# Side-chain changes in a nanobody designed against a halobacterial output domain

The target is a halobacterial output domain-containing protein from Halobacteriales: MENSSSRVDGGRGTGQTISKTFDWSETPPSVAVVRLLSVATNADPTEVEPLAETVDPDALDRLVPSMDAESHLEFTHCCLSIVLYGDGRAAVESEDC

The starting binder is a nanobody (VHH): QLQLVESGGGLVQAGGSMRLSCAASGSIDIPYMGWHRQAPGKQRELVAAILGRGTAYDDSVKGRFTISRDNTKNTVYLQMNSLKVEDTAVYYCARLAYVDGKPEDYWGQGTQVTVSS

The two are predicted to dock like this:
């Protein structure tokens, strides 16, 4: 059952989804994605592959907060599938690379 | 200034395909180009976007729609396959950008896509 949730974190199990609900007015989507990627890869945020290699972070920060609550978009960054919603929900799931 | 003109819409049967085009009247140096749609009585929603070097898709169209760009023609395309009745909407091309720290958004006039069962 998919609800908005600030529940969190944890290590990765096989096929696990890591998710968190953010307040886009406090945390830009590009920052939120880096935080989730850091958790998903168990890496320091400064060691996460730069998001700019995949998407324009400024465009992401502009677009996502402007979407309605049920709108979402998905993209892949370094073998991870990322989903972002206009209402603040964000999720990362591993893919094979 | 910058103008976006959509074309390629129309009537199509469910299961069919259609390609939308968005011609930009300006520089090809576009950091964000995207397609949004609005069905009657609903809010405008993102469909697909080119964000820098990557692309993004709404879950509802993933695997069915493909966004692409031809910078030599200042044109963005949306290839829509396996169309469903719920894809019926006015489709808008958008360029969202920041100029000197201010948002500078451009939207096309929209092109109607109608999917009949």
């Amino acid at each position: 059952m998919e609800n908005s949730s600030s529940r969190v974190d944890g290590g990765r199990g096989t096929g696990q989804t890591i998710s968190k609900t953010f307040d886009w007015s406090e945390t830009p989507p590009s920052v939120a994605v880096v935080r989730l990627l850091s958790v998903a890869t168990n890496a320091d945020p400064t060691e996460v592959e730069p998001l700019a290699e995949t998407v324009d972070p400024d465009a992401l920060d502009r677009l996502v907060p402007s979407m309605d609550a049920e709108s979402h978009l998905e993209f892949t960054h370094c073998c991870l599938s990322i989903v972002l919603y206009g209402d603040g929900r964000a999720a990362v799931e591993s893919e094979d690379c | 200034q910058l103008q976006l003109v959509e074309s390629g819409g129309g009537l199509v049967q469910a299961g069919g395909s259609m390609r939308l085009s968005c011609a930009a009247s300006g520089s090809i140096d576009i950091p964000y180009m995207g397609w949004h749609r609005q069905a009657p009585g609903k809010q405008r929603e993102l469909v697909a976007a080119i964000l820098g070097r990557g692309t993004a898709y709404d879950d509802s169209v993933k695997g069915r729609f493909t966004i692409s760009r031809d910078n030599t023609k200042n044109t963005v395309y949306l290839q829509m396959n396996s169309l469903k009745v719920e894809d019926t909407a006015v489709y808008y091309c958008a360029r969202l950008a920041y100029v000197d720290g201010k948002p500078e958004d451009y939207w096309g006039q929209g092109t109607q896509v109608t999917v009949s069962s």

The site comprises a largely helical stretch of the target, E53 to L63, a loop bearing M67, D68 and E70, and strand residues S71 to F75 and Y85. Its hydrophobic side chains, including V55, A59, L63 and L73, lie among several acidic ones and the basic R62. Both chains are numbered sequentially, without an antibody numbering scheme.

All structures and binding changes here are computed, not measured in the laboratory. Each variant is built on and compared with the reference, the best design so far.

## 1. G52M + D105Y

On this prediction, G52M + D105Y would make binding much weaker. In the reference, G52 in CDR2 grazes target D56, and D105 in CDR3 forms a salt bridge with target R62. The variant cannot be placed reliably on the target, so neither change can be singled out.

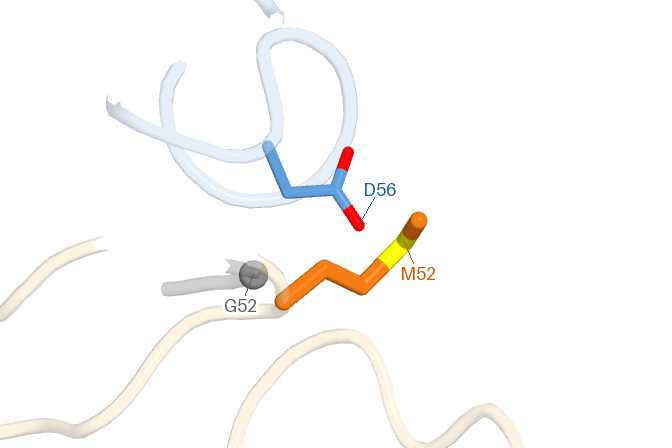
G52M near target D56, with the variant laid onto the reference pose, the old side chain in gray, the new in orange and the target in blue. Only one of the repeated predictions is pictured each time, with dashes for its possible hydrogen bonds; only those that persist from model to model count as bonds in the text.

## 2. G54Y

Incorporating G54Y is predicted to reduce affinity. G54 in CDR2 shares a backbone hydrogen bond with target T54, whereas the variant has no dependable binding mode. Glycine may permit a conformation or a close approach that tyrosine cannot.

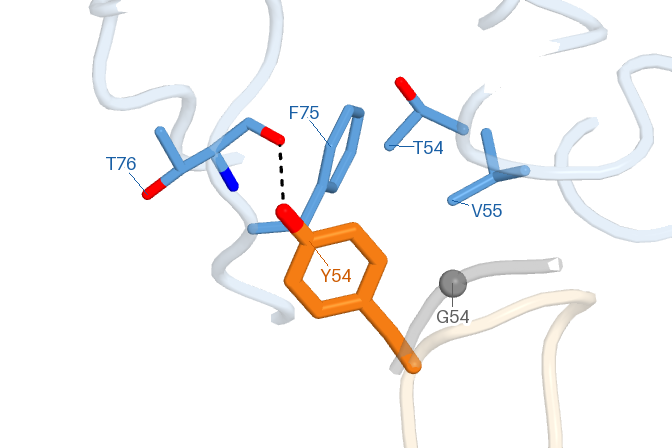
G54Y with target T54, V55, F75 and T76.

## 3. L51Q

With L51Q introduced, the modelled affinity falls. L51 in CDR2 rests against target V55 and pairs its backbone with target D56. The variant's pose is uncertain, but a polar amide is probably a poor substitute for leucine on this hydrophobic surface.

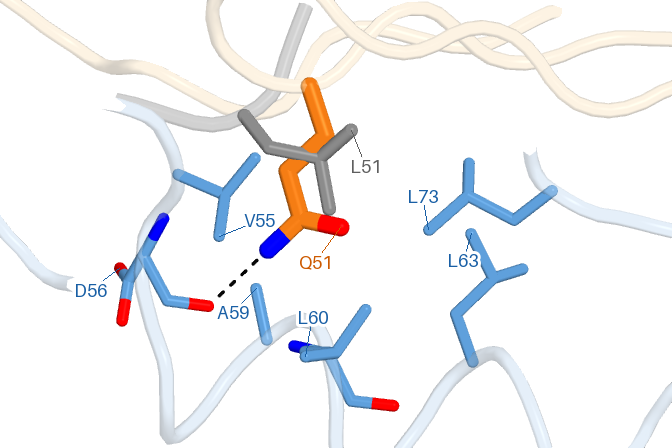
L51Q with target V55, D56, A59, L60, L63 and L73.

## 4. Y32A

By this prediction, Y32A would make binding much stronger. Y32 in CDR1 lies against target A59 and L63, while alanine only brushes A59. Elsewhere, binder T55 and Y57 gain backbone hydrogen bonds with target E74 and H72 respectively, and Y57 also packs against that histidine.

In exchange, binder L51 leaves target V55, G54 loses its bond to target T54, and K62 its salt bridge to target E74. The rigid ring may have kept CDR2 from settling along the target strand. Y32A is carried forward.

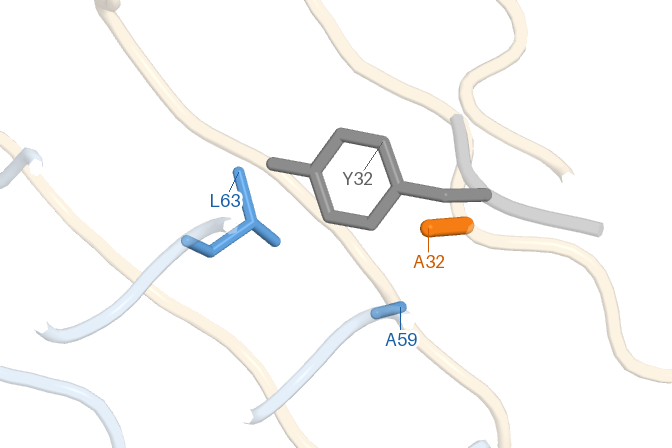
Y32A with target A59 and L63.

## 5. P31I

Incorporating P31I is expected to reduce affinity sharply. Neither residue at this CDR1 position touches the target consistently, yet binder Y57 loses its packing against target H72, and binder D59 approaches the like-charged target E70. The effect appears indirect, perhaps because proline constrains the shape of the loop.

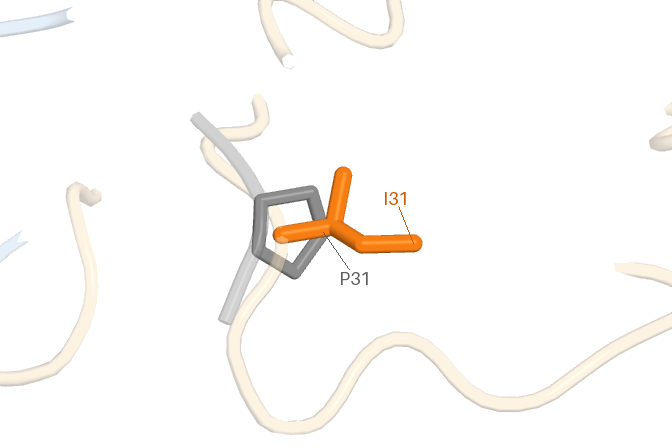
P31I, with no target residue near enough to draw.

## 6. Y98R

With Y98R introduced, the computed affinity falls steeply. Y98 in CDR3 lies against target D58 and R62. Arginine finds no lasting partner, and binder Y57 stops packing against target H72. Despite the acidic residues nearby, a flat ring may suit this surface better than a flexible cation that target R62 could repel.

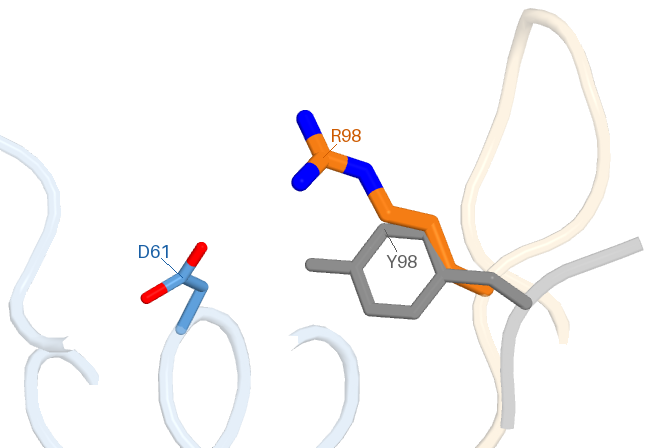
Y98R near target D61, with the reference binder laid onto the new pose.

## 7. M33S

On this prediction, M33S would weaken binding. Neither side chain at this CDR1 position engages the target steadily. Binder A49, L96 and Y98 gain contacts with target L63, R62 and D56 respectively, while binder Y57 and D59 give up contacts along target E70 to H72. Methionine may support the binding face from within the nanobody.

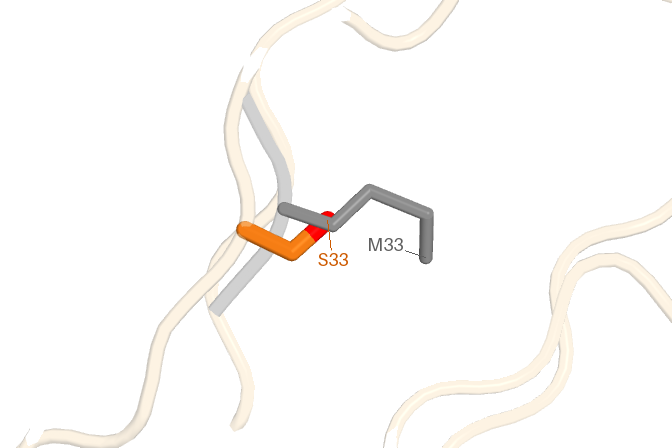
M33S, with no target residue near enough to draw.

## 8. D58Y

Incorporating D58Y lowers the predicted affinity. Binder D58 in CDR2 hydrogen-bonds to target S71 but sits near the like-charged target D68. Tyrosine removes that repulsion and instead packs and hydrogen-bonds with target E70. However, binder Y57 loses its packing against target H72, and D59 its backbone bond to target S71, suggesting that the ring displaces its neighbours.

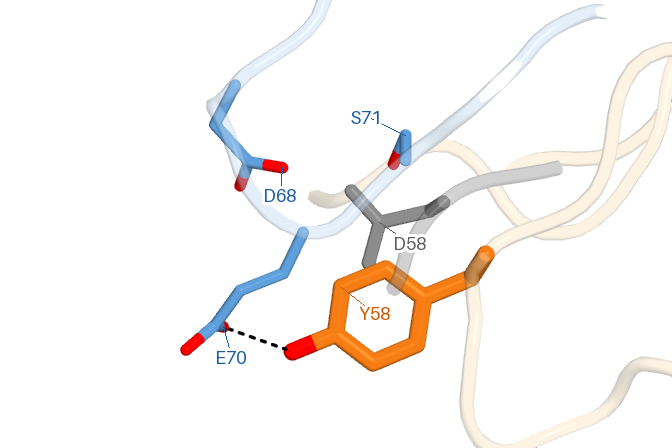
D58Y with target D68, E70 and S71.

## 9. P31I + Y98R

With P31I + Y98R introduced, the modelled affinity drops markedly. Binder P31 has no persistent contact in the reference, while Y98 meets target D58 and R62. The variant yields no trustworthy pose. Each change is unfavorable alone, and nothing suggests that they compensate for one another.

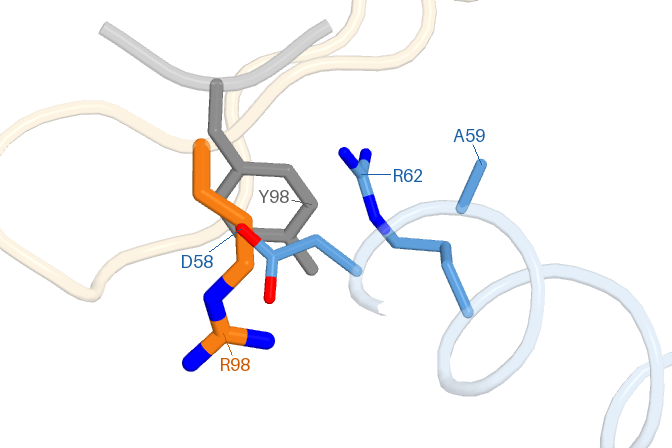
Y98R with target D58, A59 and R62.

## 10. P103L

The prediction is that P103L would make binding stronger. P103 in CDR3 rests on target R62, whereas leucine reaches target D58 and A59 and hydrogen-bonds to R62 through its backbone. A longer side chain on a freer backbone may fit the helix better.

Binder P31 gains packing with target A59, and K62 a hydrogen bond to target H72. The gains apparently outweigh lost contacts between binder Y57, D59 and Y98 and target H72, S71 and D58 respectively, as well as the approach of D59 to the acidic target E70. The Y57 packing is thus dispensable here. P103L joins Y32A in the reference.

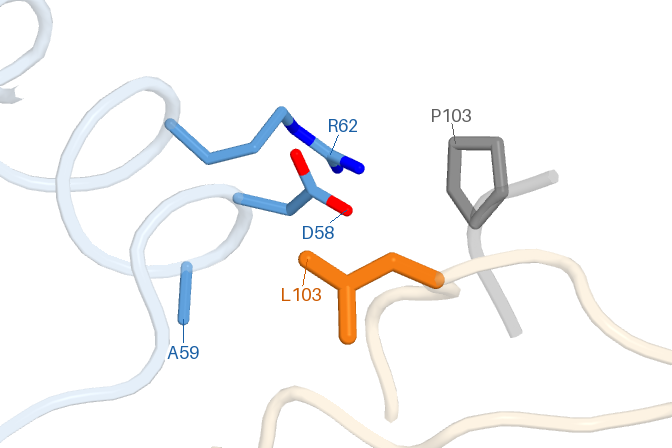
P103L with target D58, A59 and R62.

## 11. I30V + P31I

Incorporating I30V + P31I is predicted to reduce affinity greatly. Binder P31 now lies against target D56 and A59; isoleucine keeps neither contact, and the nanobody binds in a different pose. Binder position 30 has no regular contact before or after. The earlier result makes P31I the likelier cause, although I30V may contribute.

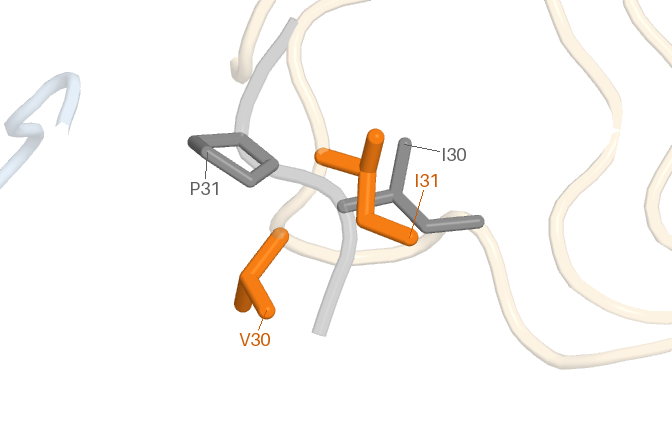
I30V + P31I, with the reference binder laid onto the new pose and no target residue near enough to draw.

## 12. G54Y + Y57H

With G54Y + Y57H introduced, the computed affinity falls sharply. Where binder G54 only skims the surface, tyrosine packs against target T54, V55 and F75 and hydrogen-bonds to the backbone of target T76. Binder A49 also gains contact with target L63.

Histidine, however, lacks the backbone pairing of binder Y57 with target H72. Binder R53 loses its backbone bond and packing with target T54, and L51 leaves target L73. The added contacts seem not to repay this disturbance of CDR2, though the two changes share the uncertainty over its cause.

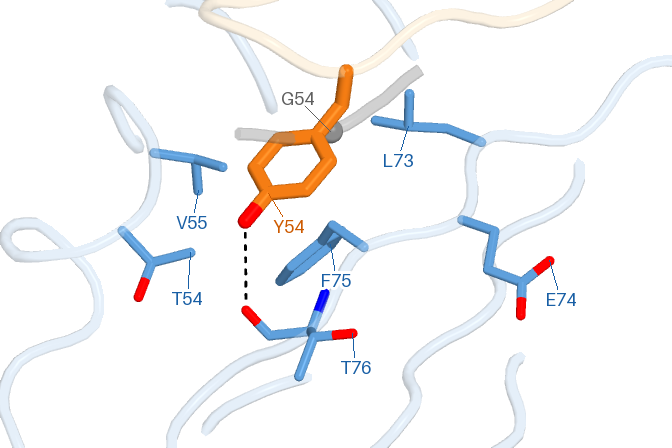
G54Y with target T54, V55 and L73 to T76.

## 13. P31F

On this prediction, P31F would make binding far weaker. The proline sits against target D56 and A59, and no reliable complex emerges with phenylalanine. As with isoleucine, hydrophobicity seems unable to replace proline's compact shape and backbone restraint.

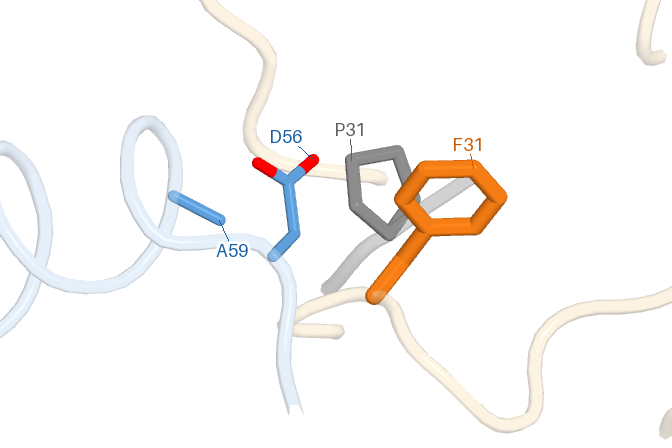
P31F with target D56 and A59.

## 14. A32M + D58L

Incorporating A32M + D58L is expected to boost affinity. Binder A32 scarcely reaches target A59, whereas methionine packs against target L63, perhaps flexing into space that tyrosine fitted poorly. Leucine at binder position 58 gives up the hydrogen bond to target S71 and only grazes target E70 and S71, but it removes the charge near target D68.

Binder D59 gains a backbone pairing with target E70 and a hydrogen bond to target H72, and its charge no longer crowds E70. Either change, or both, could account for the gain, and both enter the reference.

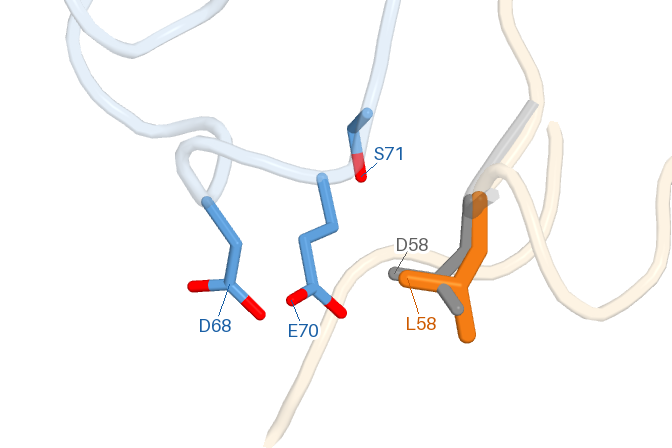
D58L with target D68, E70 and S71.

## 15. Y98H

With Y98H introduced, the modelled affinity holds roughly steady. In this reference, binder Y98 both packs against and hydrogen-bonds to target D56. Histidine keeps the bond without the packing, and binder L51 loses contact with target L63. A smaller polar ring appears adequate, but the change is not adopted.

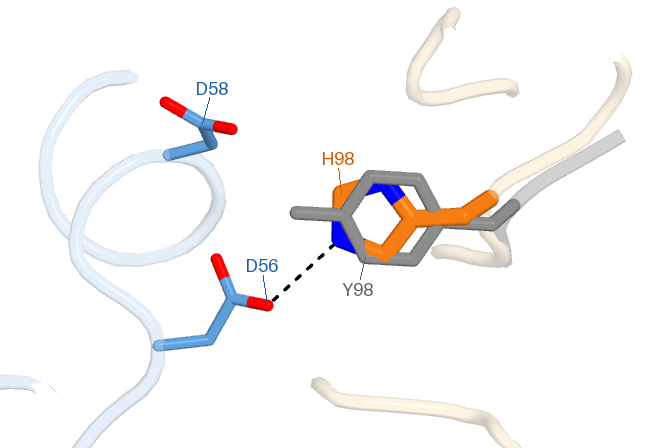
Y98H with target D56 and D58.

## 16. E104L

By this prediction, E104L would leave binding about the same. E104 in CDR3 only brushes target R62, and leucine makes no sustained contact, so the position seems peripheral. The reference is unchanged.

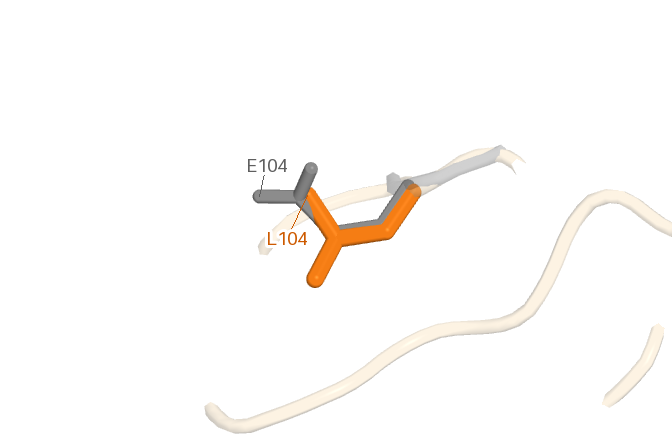
E104L, with no target residue near enough to draw.

## 17. D105K

Incorporating D105K is not expected to alter affinity appreciably. The salt bridge from binder D105 to target R62 gives way to a glancing contact, and the reference stands. Exposed ion pairs often contribute little, which may explain the tolerance of charge reversal. Loss of this bridge is therefore unlikely to explain variant 1, leaving G52M or the added tyrosine as possible causes.

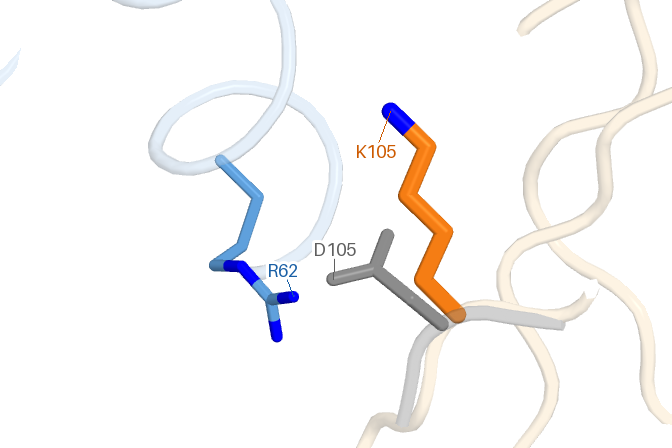
D105K with target R62.

## The final design and what the target favors

The best design is variant 14, which differs from the start by Y32M + D58L + P103L. It is predicted to bind much more strongly, through a confidently modelled interface.

Its sequence is: QLQLVESGGGLVQAGGSMRLSCAASGSIDIPMMGWHRQAPGKQRELVAAILGRGTAYLDSVKGRFTISRDNTKNTVYLQMNSLKVEDTAVYYCARLAYVDGKLEDYWGQGTQVTVSS

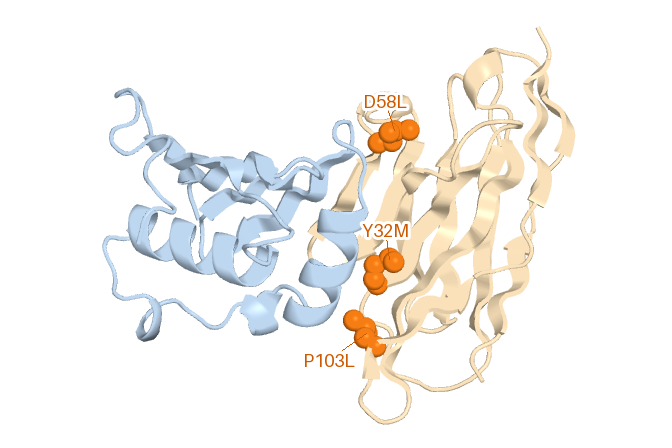
The final complex, with the target in pale blue, the binder in pale orange and the side chains changed by Y32M + D58L + P103L as orange spheres.

The predictions favor a binder that combines backbone pairing with a hydrophobic center. Binder R53, T55, Y57 and D59 pair with the backbone of target T54, E74, H72 and E70 respectively, with binder K62 alongside target H72 and E74. Binder L51 covers target V55, A59, L60, L63 and L73, supported by binder M32, L46 and A56, while L96 and L103 in CDR3 lie against the helix.

Among the binder residues compared, the predictions prefer proline at 31, methionine at 33, leucine at 51 and 103, glycine at 54, and a hydrogen-bonding ring at 98. Methionine at 32 and leucine at 58 are favored as a pair, and positions 104 and 105 need not be acidic. The predictions disfavor tyrosine at 32, 54 or 58, glutamine at 51, arginine at 98, and larger hydrophobic residues at 31. Added side-chain contact appears most useful when it leaves the backbone pairing of CDR2 intact.